Fitting a minibinder to a greasy stretch of TsaB

A surface of leucines, valines and alanines offers a binder plenty to bury but few hydrogen bonds to steer by. This site posed that problem, with largely nonpolar helices, scattered charges and a neighbouring loop. It belonged to TsaB from Candidatus Buchananbacteria, the type 1 dimerization subunit of the tRNA (adenosine(37)-N6)-threonylcarbamoyltransferase complex.

Target sequence: MYLIINTAISKSLEVILAKNSTDFNIREIEGEYKQAENLLPLIKESLNNQHNNLEDIKGIAVVTGPGGFTALRIGVVTANVLAYALNVPVIGLNLTEFSNNEELIAKTMTKLKSTKTGGVVMPEYGREPNIS

Starting minibinder, 72 residues: SAEERLKRVLKKIKRKQKEIKKKGKKPMLPPDFPEKLMERIRKIFPEPDEEVIEAFIKALEWLLEKLEEALQ

Backbone model:
Amino acid sequence: MYLIINTAISKSLEVILAKNSTDFNIREIEGEYKQAENLLPLIKESLNNQHNNLEDIKGIAVVTGPGGFTALRIGVVTANVLAYALNVPVIGLNLTEFSNNEELIAKTMTKLKSTKTGGVVMPEYGREPNIS
Amino acid sequence: SAEERLKRVLKKIKRKQKEIKKKGKKPMLPPDFPEKLMERIRKIFPEPDEEVIEAFIKALEWLLEKLEEALQ
């Protein structure tokens, strides 16, 4: 089963648990500025709802951008911690690589099947303002 | 402080992993966890803000909970 974290959506937080391209569960919470306190509870709730444990995750995807600076970093840090702890592969996806959740799931499964454990994902920030 | 909370949770994880090993149970996490994880996170986020640190701490606290369940 794969975990997909998307903190790049404005005013929402999304978690997907996918067994395959036709067997998946999507959970979303609306609310800007709440990702740090809500991401792990949402993942826990998603696993419990599917009657799964953390150890059932075989790979992790996280959306790396573009998006809000802090929101992206919360998703990316959580994905990297869990992937390392579970000893599973982790990949990043940019918002430009998919147009809907079905494409996100399909590309996640393709990329994770060819990704070795031990990697890390970096955030892909949007353009930063110059301070002078 | 968030950094003190981080240090405390890392110490607890290390102690629980040692306790699991002393009881003859199979370790759930690598023996160099969390030290190797900290090295990776510092490379990704050399200057993390409070919200990133908080998310990191929450993930570690969840892993600690899993270790405690394994010890019961």
């Amino acid at each position: 089963m794969y975990l997909i974290i998307n903190t790049a959506i404005s005013k929402s937080l999304e978690v997907i648990l996918a067994k395959n391209s036709t067997d998946f569960n999507i959970r979303e919470i609306e609310g800007e500025y709440k990702q740090a306190e809500n991401l792990l509870p949402l993942i826990k709730e998603s696993l419990n709802n599917q009657h799964n444990n953390l150890e059932d995750i075989k790979g992790i995807a996280v959306v790396t951008g573009p998006g809000g600076f802090t929101a992206l970093r919360i998703g990316v840090v959580t994905a990297n911690v869990l992937a390392y702890a579970l000893n599973v592969p982790v990949i990043g996806l940019n918002l430009t690589e998919f147009s809907n959740n079905e494409e996100l799931i399909a590309k996640t499964m393709t990329k994770l099947k060819s990704t070795k454990t031990g990697g890390v994902v970096m955030p892909e920030y949007g353009r930063e303002p110059n301070i002078s | 402080s968030a950094e003190e909370r981080l240090k405390r949770v890392l110490k607890k994880i290390k102690r629980k992993q040692k306790e699991i090993k002393k009881k003859g149970k199979k370790p759930m996490l690598p023996p160099d966890f969390p030290e190797k994880l900290m090295e990776r996170i510092r490379k990704i986020f050399p200057e993390p803000d409070e919200e990133v640190i908080e998310a990191f701490i929450k993930a570690l606290e969840w892993l600690l909970e899993k270790l405690e369940e394994a010890l019961q």

All structures and binding effects described here were predicted, not measured. The starting binder lay against the target mainly through its second and third helices. Each mutant was made from the baseline, meaning the best design so far, and every mutation was in the binder.

The first mutant combined F33W, D49I, F56V and L63F. The predicted outcome for binding was a large decline. Isoleucine could not keep the hydrogen bond from binder loop residue D49 to target T70, and W33 held target Y84 but lost A85. V56 still met target V77 and V81, though with less bulk to bury, and F63 stayed against target A85.

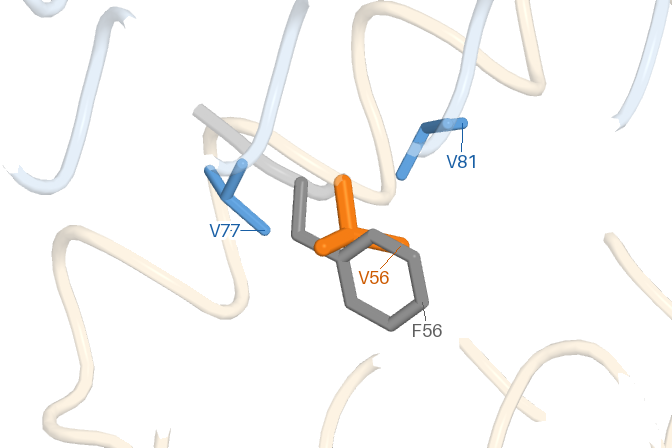
F56V beside target V77 and V81, with the old side chain in gray, the new one in orange and target residues in blue. Each close-up shows one of several predicted models, with close polar atoms joined by dashes; the description keeps to bonds found in a majority of the models.

The mutant with R40N and D49N showed a large loss in predicted affinity. It could not be placed reliably on the target. In the baseline, R40 on helix 2 had rested against target Y84 and V120 and hydrogen-bonded to the G118 backbone, a reach that asparagine probably lacked.

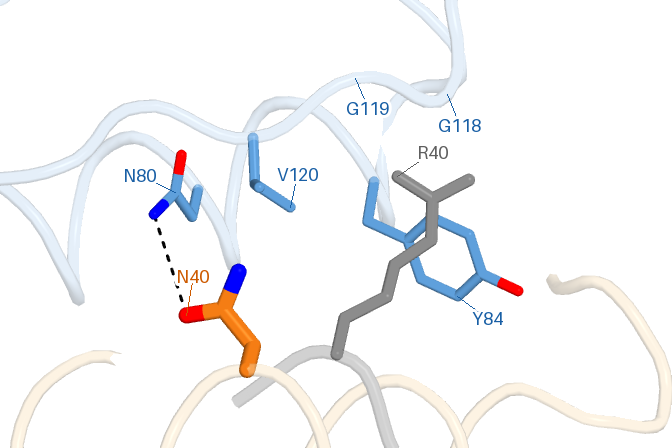
R40N with target N80, Y84, G118, G119 and V120.

With A59G and L63K, the modelled grip loosened sharply, and no dependable pose emerged. These helix 3 positions had covered target V81 and A85. Glycine tends to destabilize helices and lysine is costly to bury, so either could have contributed.

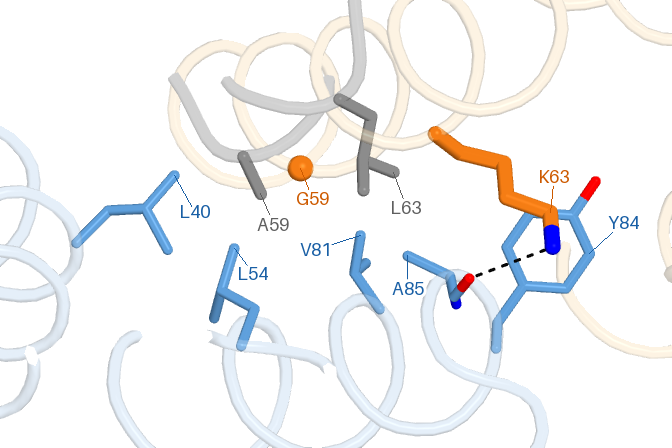
L63K and A59G near target L40, V81, Y84 and A85.

Next came L29N, I41V, F56L and E65P, and predicted binding declined. The smaller V41 and L56 both lost target V77, while N29 only grazed target A85. Proline removed the salt bridge to target K44 and may have strained helix 3.

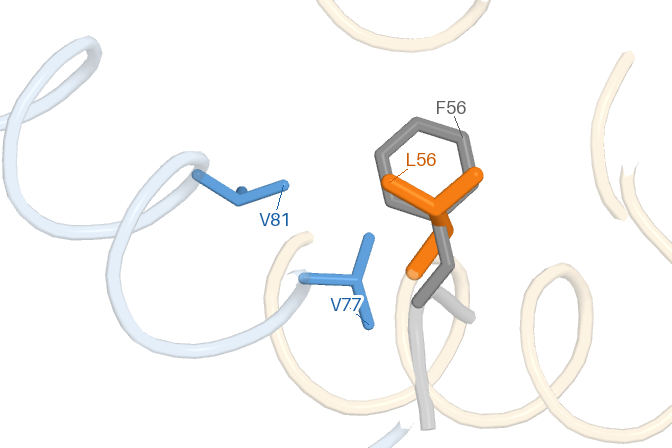
F56L beside target V77 and V81.

Combining I44L, P48G, E51N and A59Q brought a large loss in computed affinity. Binder I44 had nestled against target N80, V120 and M122, and binder A59 against target V81. A polar glutamine may have suited that valine poorly, but without a trustworthy pose the cause stayed open.

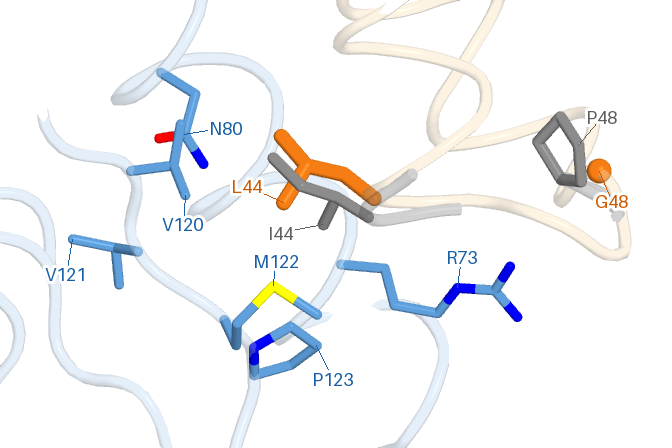
I44L and P48G, overlaid on the baseline pose, near target R73, N80, V120 and M122.

The predicted grip of the V52L and W62D mutant was far looser, and its placement was uncertain. W62 on helix 3 had spread across target L40, I43, K44, L47, L54 and L82. Putting a small, charged aspartate on that oily patch seemed more damaging than lengthening V52, although the two were not separated.

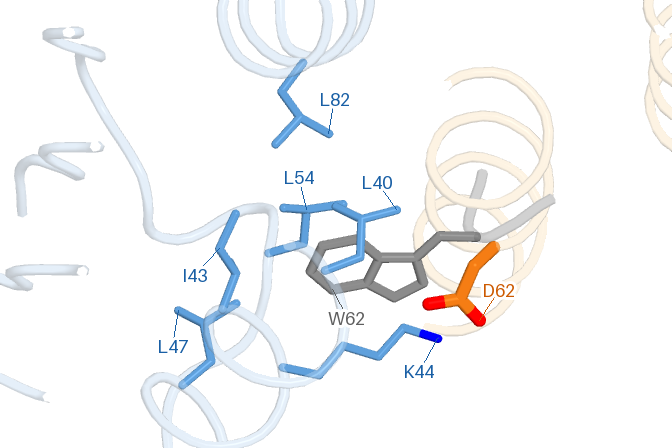
W62D, overlaid on the baseline pose, with target L40, I43, K44, L47, L54 and L82.

Another mutant carried L37K, I44M, K58R and L63S. Expected binding fell steeply, leaving no reliable pose. Binder L37 had covered target V81 and Y84, and binder L63 had covered target A85. Trading those leucines for charged and polar side chains plausibly spoiled the nonpolar face.

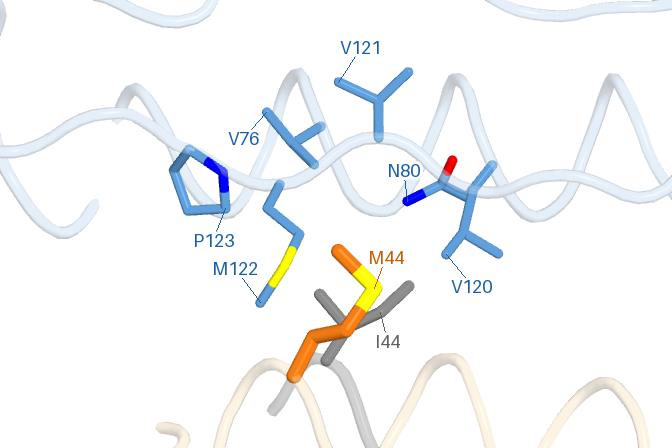
I44M near target V76, N80, V120 and M122.

The pairing of K43R and A59V gave a gain in predicted affinity. Alanine had reached only target V81, whereas valine also met L40, T78 and L82. Position 43 merely brushed target M122 before and after, so valine filling a nonpolar hollow was the likelier cause, though it was not tested alone. Elsewhere, binder I41 gained target V81, binder K58 hydrogen-bonded to the target A36 backbone, and binder D49 swapped target T70 for a salt bridge with R73. Both mutations entered the baseline.

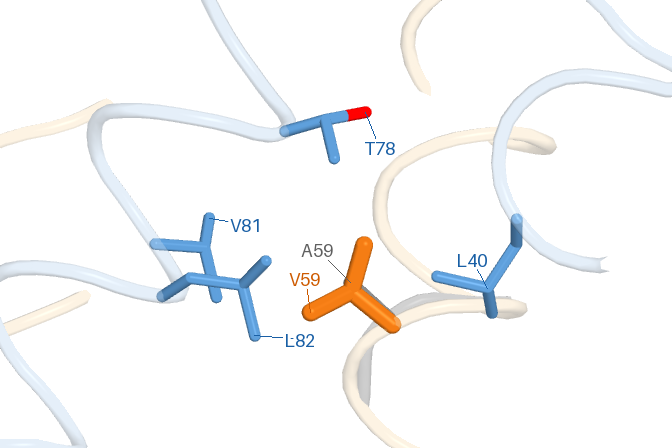
A59V among target L40, T78, V81 and L82.

With P30I, I44M, F45Y and V52T, the modelled grip loosened relative to this new baseline. M44 kept target V120 but lost N80 and M122. Binder F45 had lain on target R73, V76 and V77, while tyrosine only skimmed V77. A new hydrogen bond from T52 to target R73 apparently did not compensate.

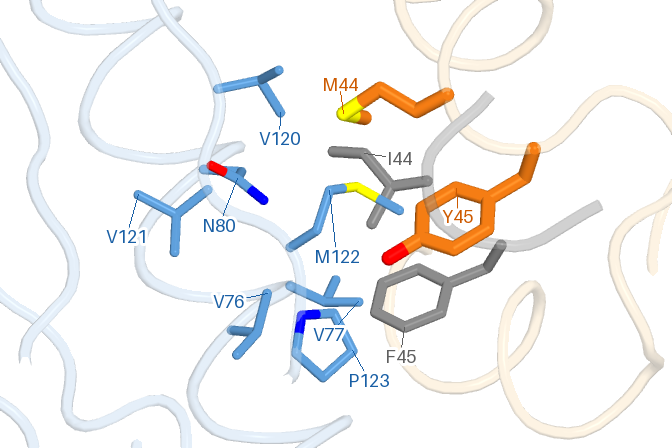
I44M and F45Y near target V76, V77, N80, V120 and M122.

The binder then received K36F, I44Q, F45Y and K58A, and the prediction was a large decline in binding. Q44 retained only target M122, and Y45 exchanged target V76 for P123. Hydrogen bonds to the target backbone also disappeared, from binder position 58 to A36 and from the unmutated binder R40 to G118 and G119, suggesting that the disturbance had spread.

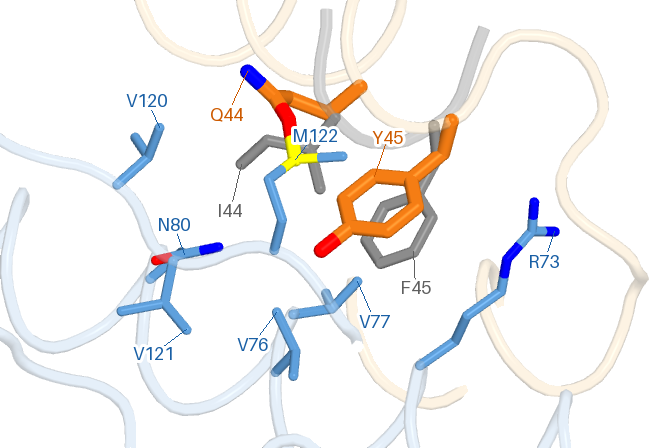
F45Y and I44Q near target R73, V76, V77, N80 and M122.

For F33Q with F45L, the result was a loss in computed affinity. The ring of F33 had covered target Y84 and A85, but glutamine scarcely reached Y84, and binder K36 lost that tyrosine too. L45 gave up target V76 while gaining P123. Both sites may have preferred the broad, nonpolar face of phenylalanine.

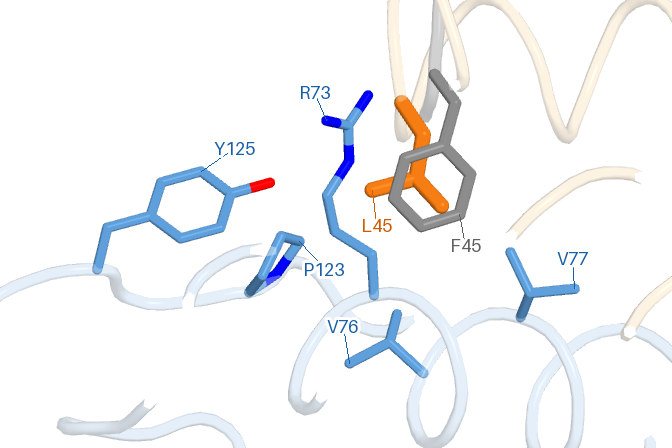
F45L with target R73, V76, V77, P123 and Y125.

The expected grip of the R40F, E47R, A55P and L63F mutant slackened greatly. F40 lay against target N80 and V120, but its ring could not donate arginine's hydrogen bonds to target G118 and G119. P55 still touched target I74, yet may have distorted helix 3. F63 added target L82 without rescuing the combination.

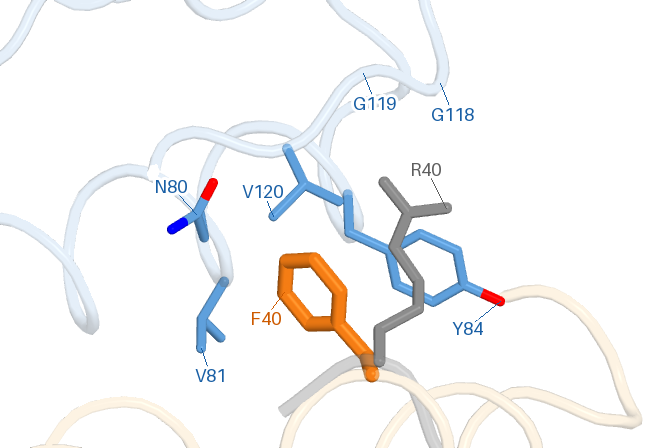
R40F near target N80, Y84, G118, G119 and V120.

When W62V and K66V were introduced, predicted binding declined. V62 kept target L40 and K44 but fell short of I43, L47, L54 and L82. Position 66 only grazed target L54 in either form, which pointed to the missing tryptophan ring as the main cost.

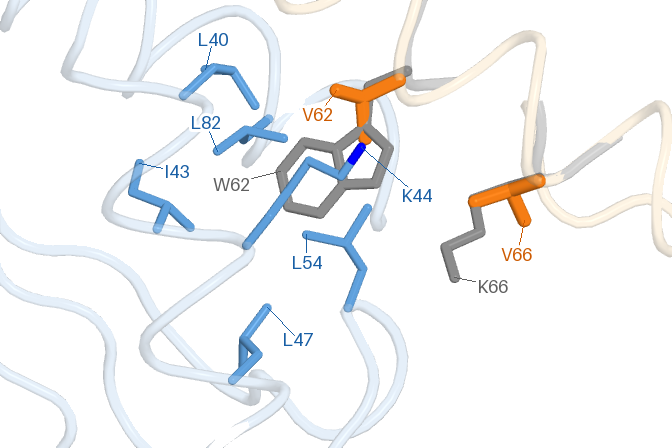
W62V and K66V with target L40, I43, K44, L47, L54 and L82.

The R43Y and I44F mutant registered a loss in modelled affinity. F44 met the same target residues as isoleucine had, and Y43 lost only a glancing contact, so the local contacts explained little. The bulkier ring may have shifted the fit, since binder I41 left target V81 and binder D49 lost its salt bridge to target R73.

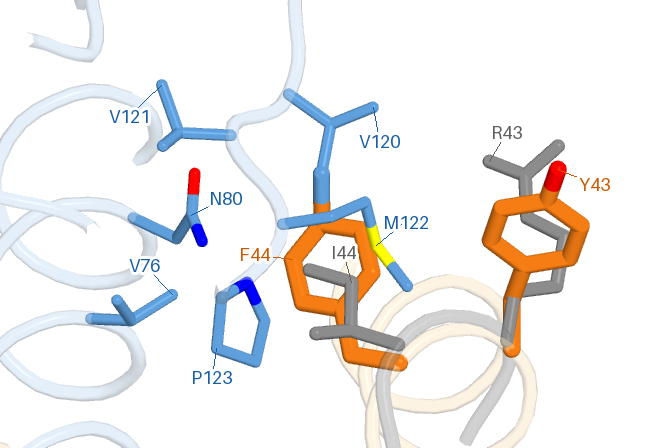
I44F and R43Y near target V76, N80, V120 and M122.

With R40S and L60Y, the computed grip weakened. Serine touched target V120 but gave up Y84 and the backbone hydrogen bonds to G118 and G119, probably because it was too short. Y60 settled onto target V81, while binder I41, I44 and F45 lost target V81, N80 and V76, respectively.

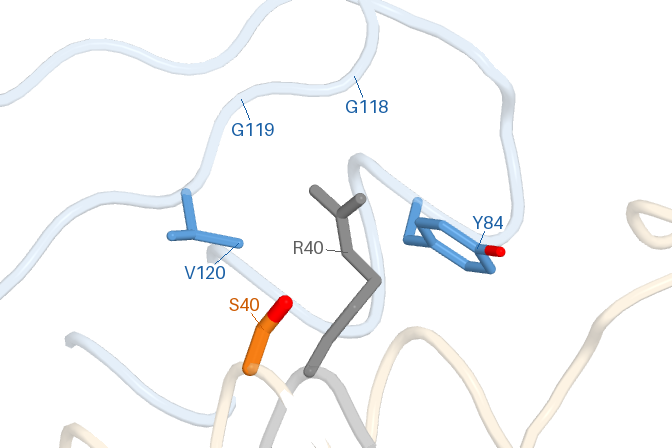
R40S with target Y84, G118, G119 and V120.

The mutations K22R, M28Y, D32N and F56M were made together, and predicted binding improved. Binder loop residue M28 had only brushed target A85, whereas tyrosine leaned on target E55 and hydrogen-bonded to it. R22 and N32 made no lasting target contact, and M56 kept target V77 but lost V81. A ring tipped with a hydroxyl suits a glutamate neighbour, making Y28 a plausible but unproven source of the gain. All four mutations joined the baseline.

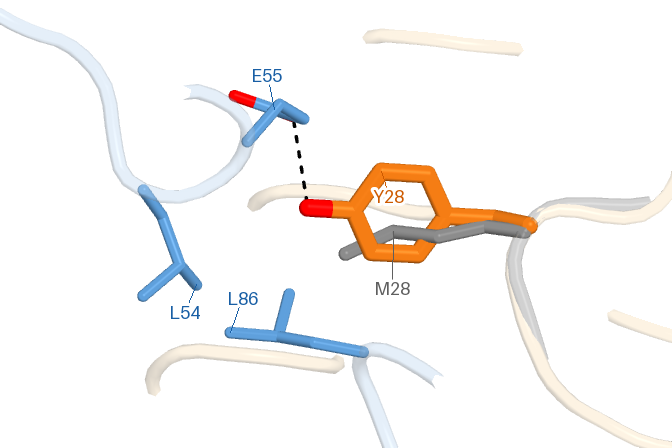
M28Y near target L54, E55 and L86.

That mutant was the best design overall, with predicted binding far better than at the start. It carried K22R, M28Y, D32N, K43R, F56M and A59V.

Final sequence: SAEERLKRVLKKIKRKQKEIKRKGKKPYLPPNFPEKLMERIRRIFPEPDEEVIEAMIKVLEWLLEKLEEALQ

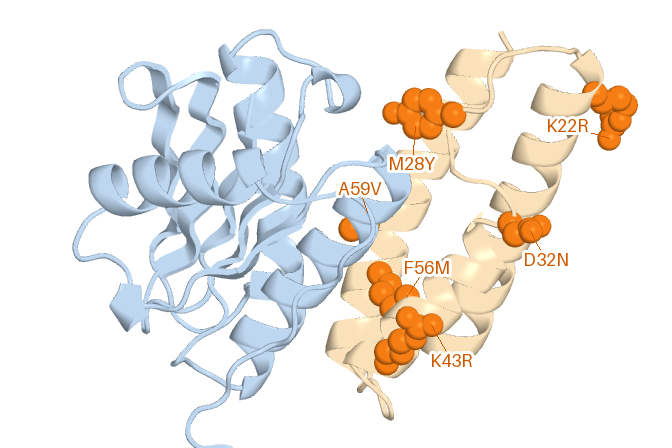
The final complex, with the target in pale blue, the binder in pale orange and side chains that differ from the start as orange spheres.

Because mutations always came in groups, the preferences at single positions remained inferences. On binder helix 3, the predictions favored a large aromatic at 62 for the patch around target L40 and L47, a compact branched valine at 59 beside target T78, V81 and L82, and leucine at 63 over target A85. Along helix 2 and the following loop, they favored nonpolar F33 and L37 against target Y84, isoleucine at 44 against target N80, V120 and M122, and phenylalanine at 45 over target V76 and V77.

Around that core, the predictions favored polar side chains with definite partners: binder R40 for the target backbone at G118, binder D49 for target R73, binder K58 for the target A36 backbone, and binder Y28 for target E55. They disfavored combinations that put charged or polar groups on the greasy face, introduced proline or glycine into helix 3, shrank W62, or replaced the binder's R40, I44 or F45, even with a close chemical relative.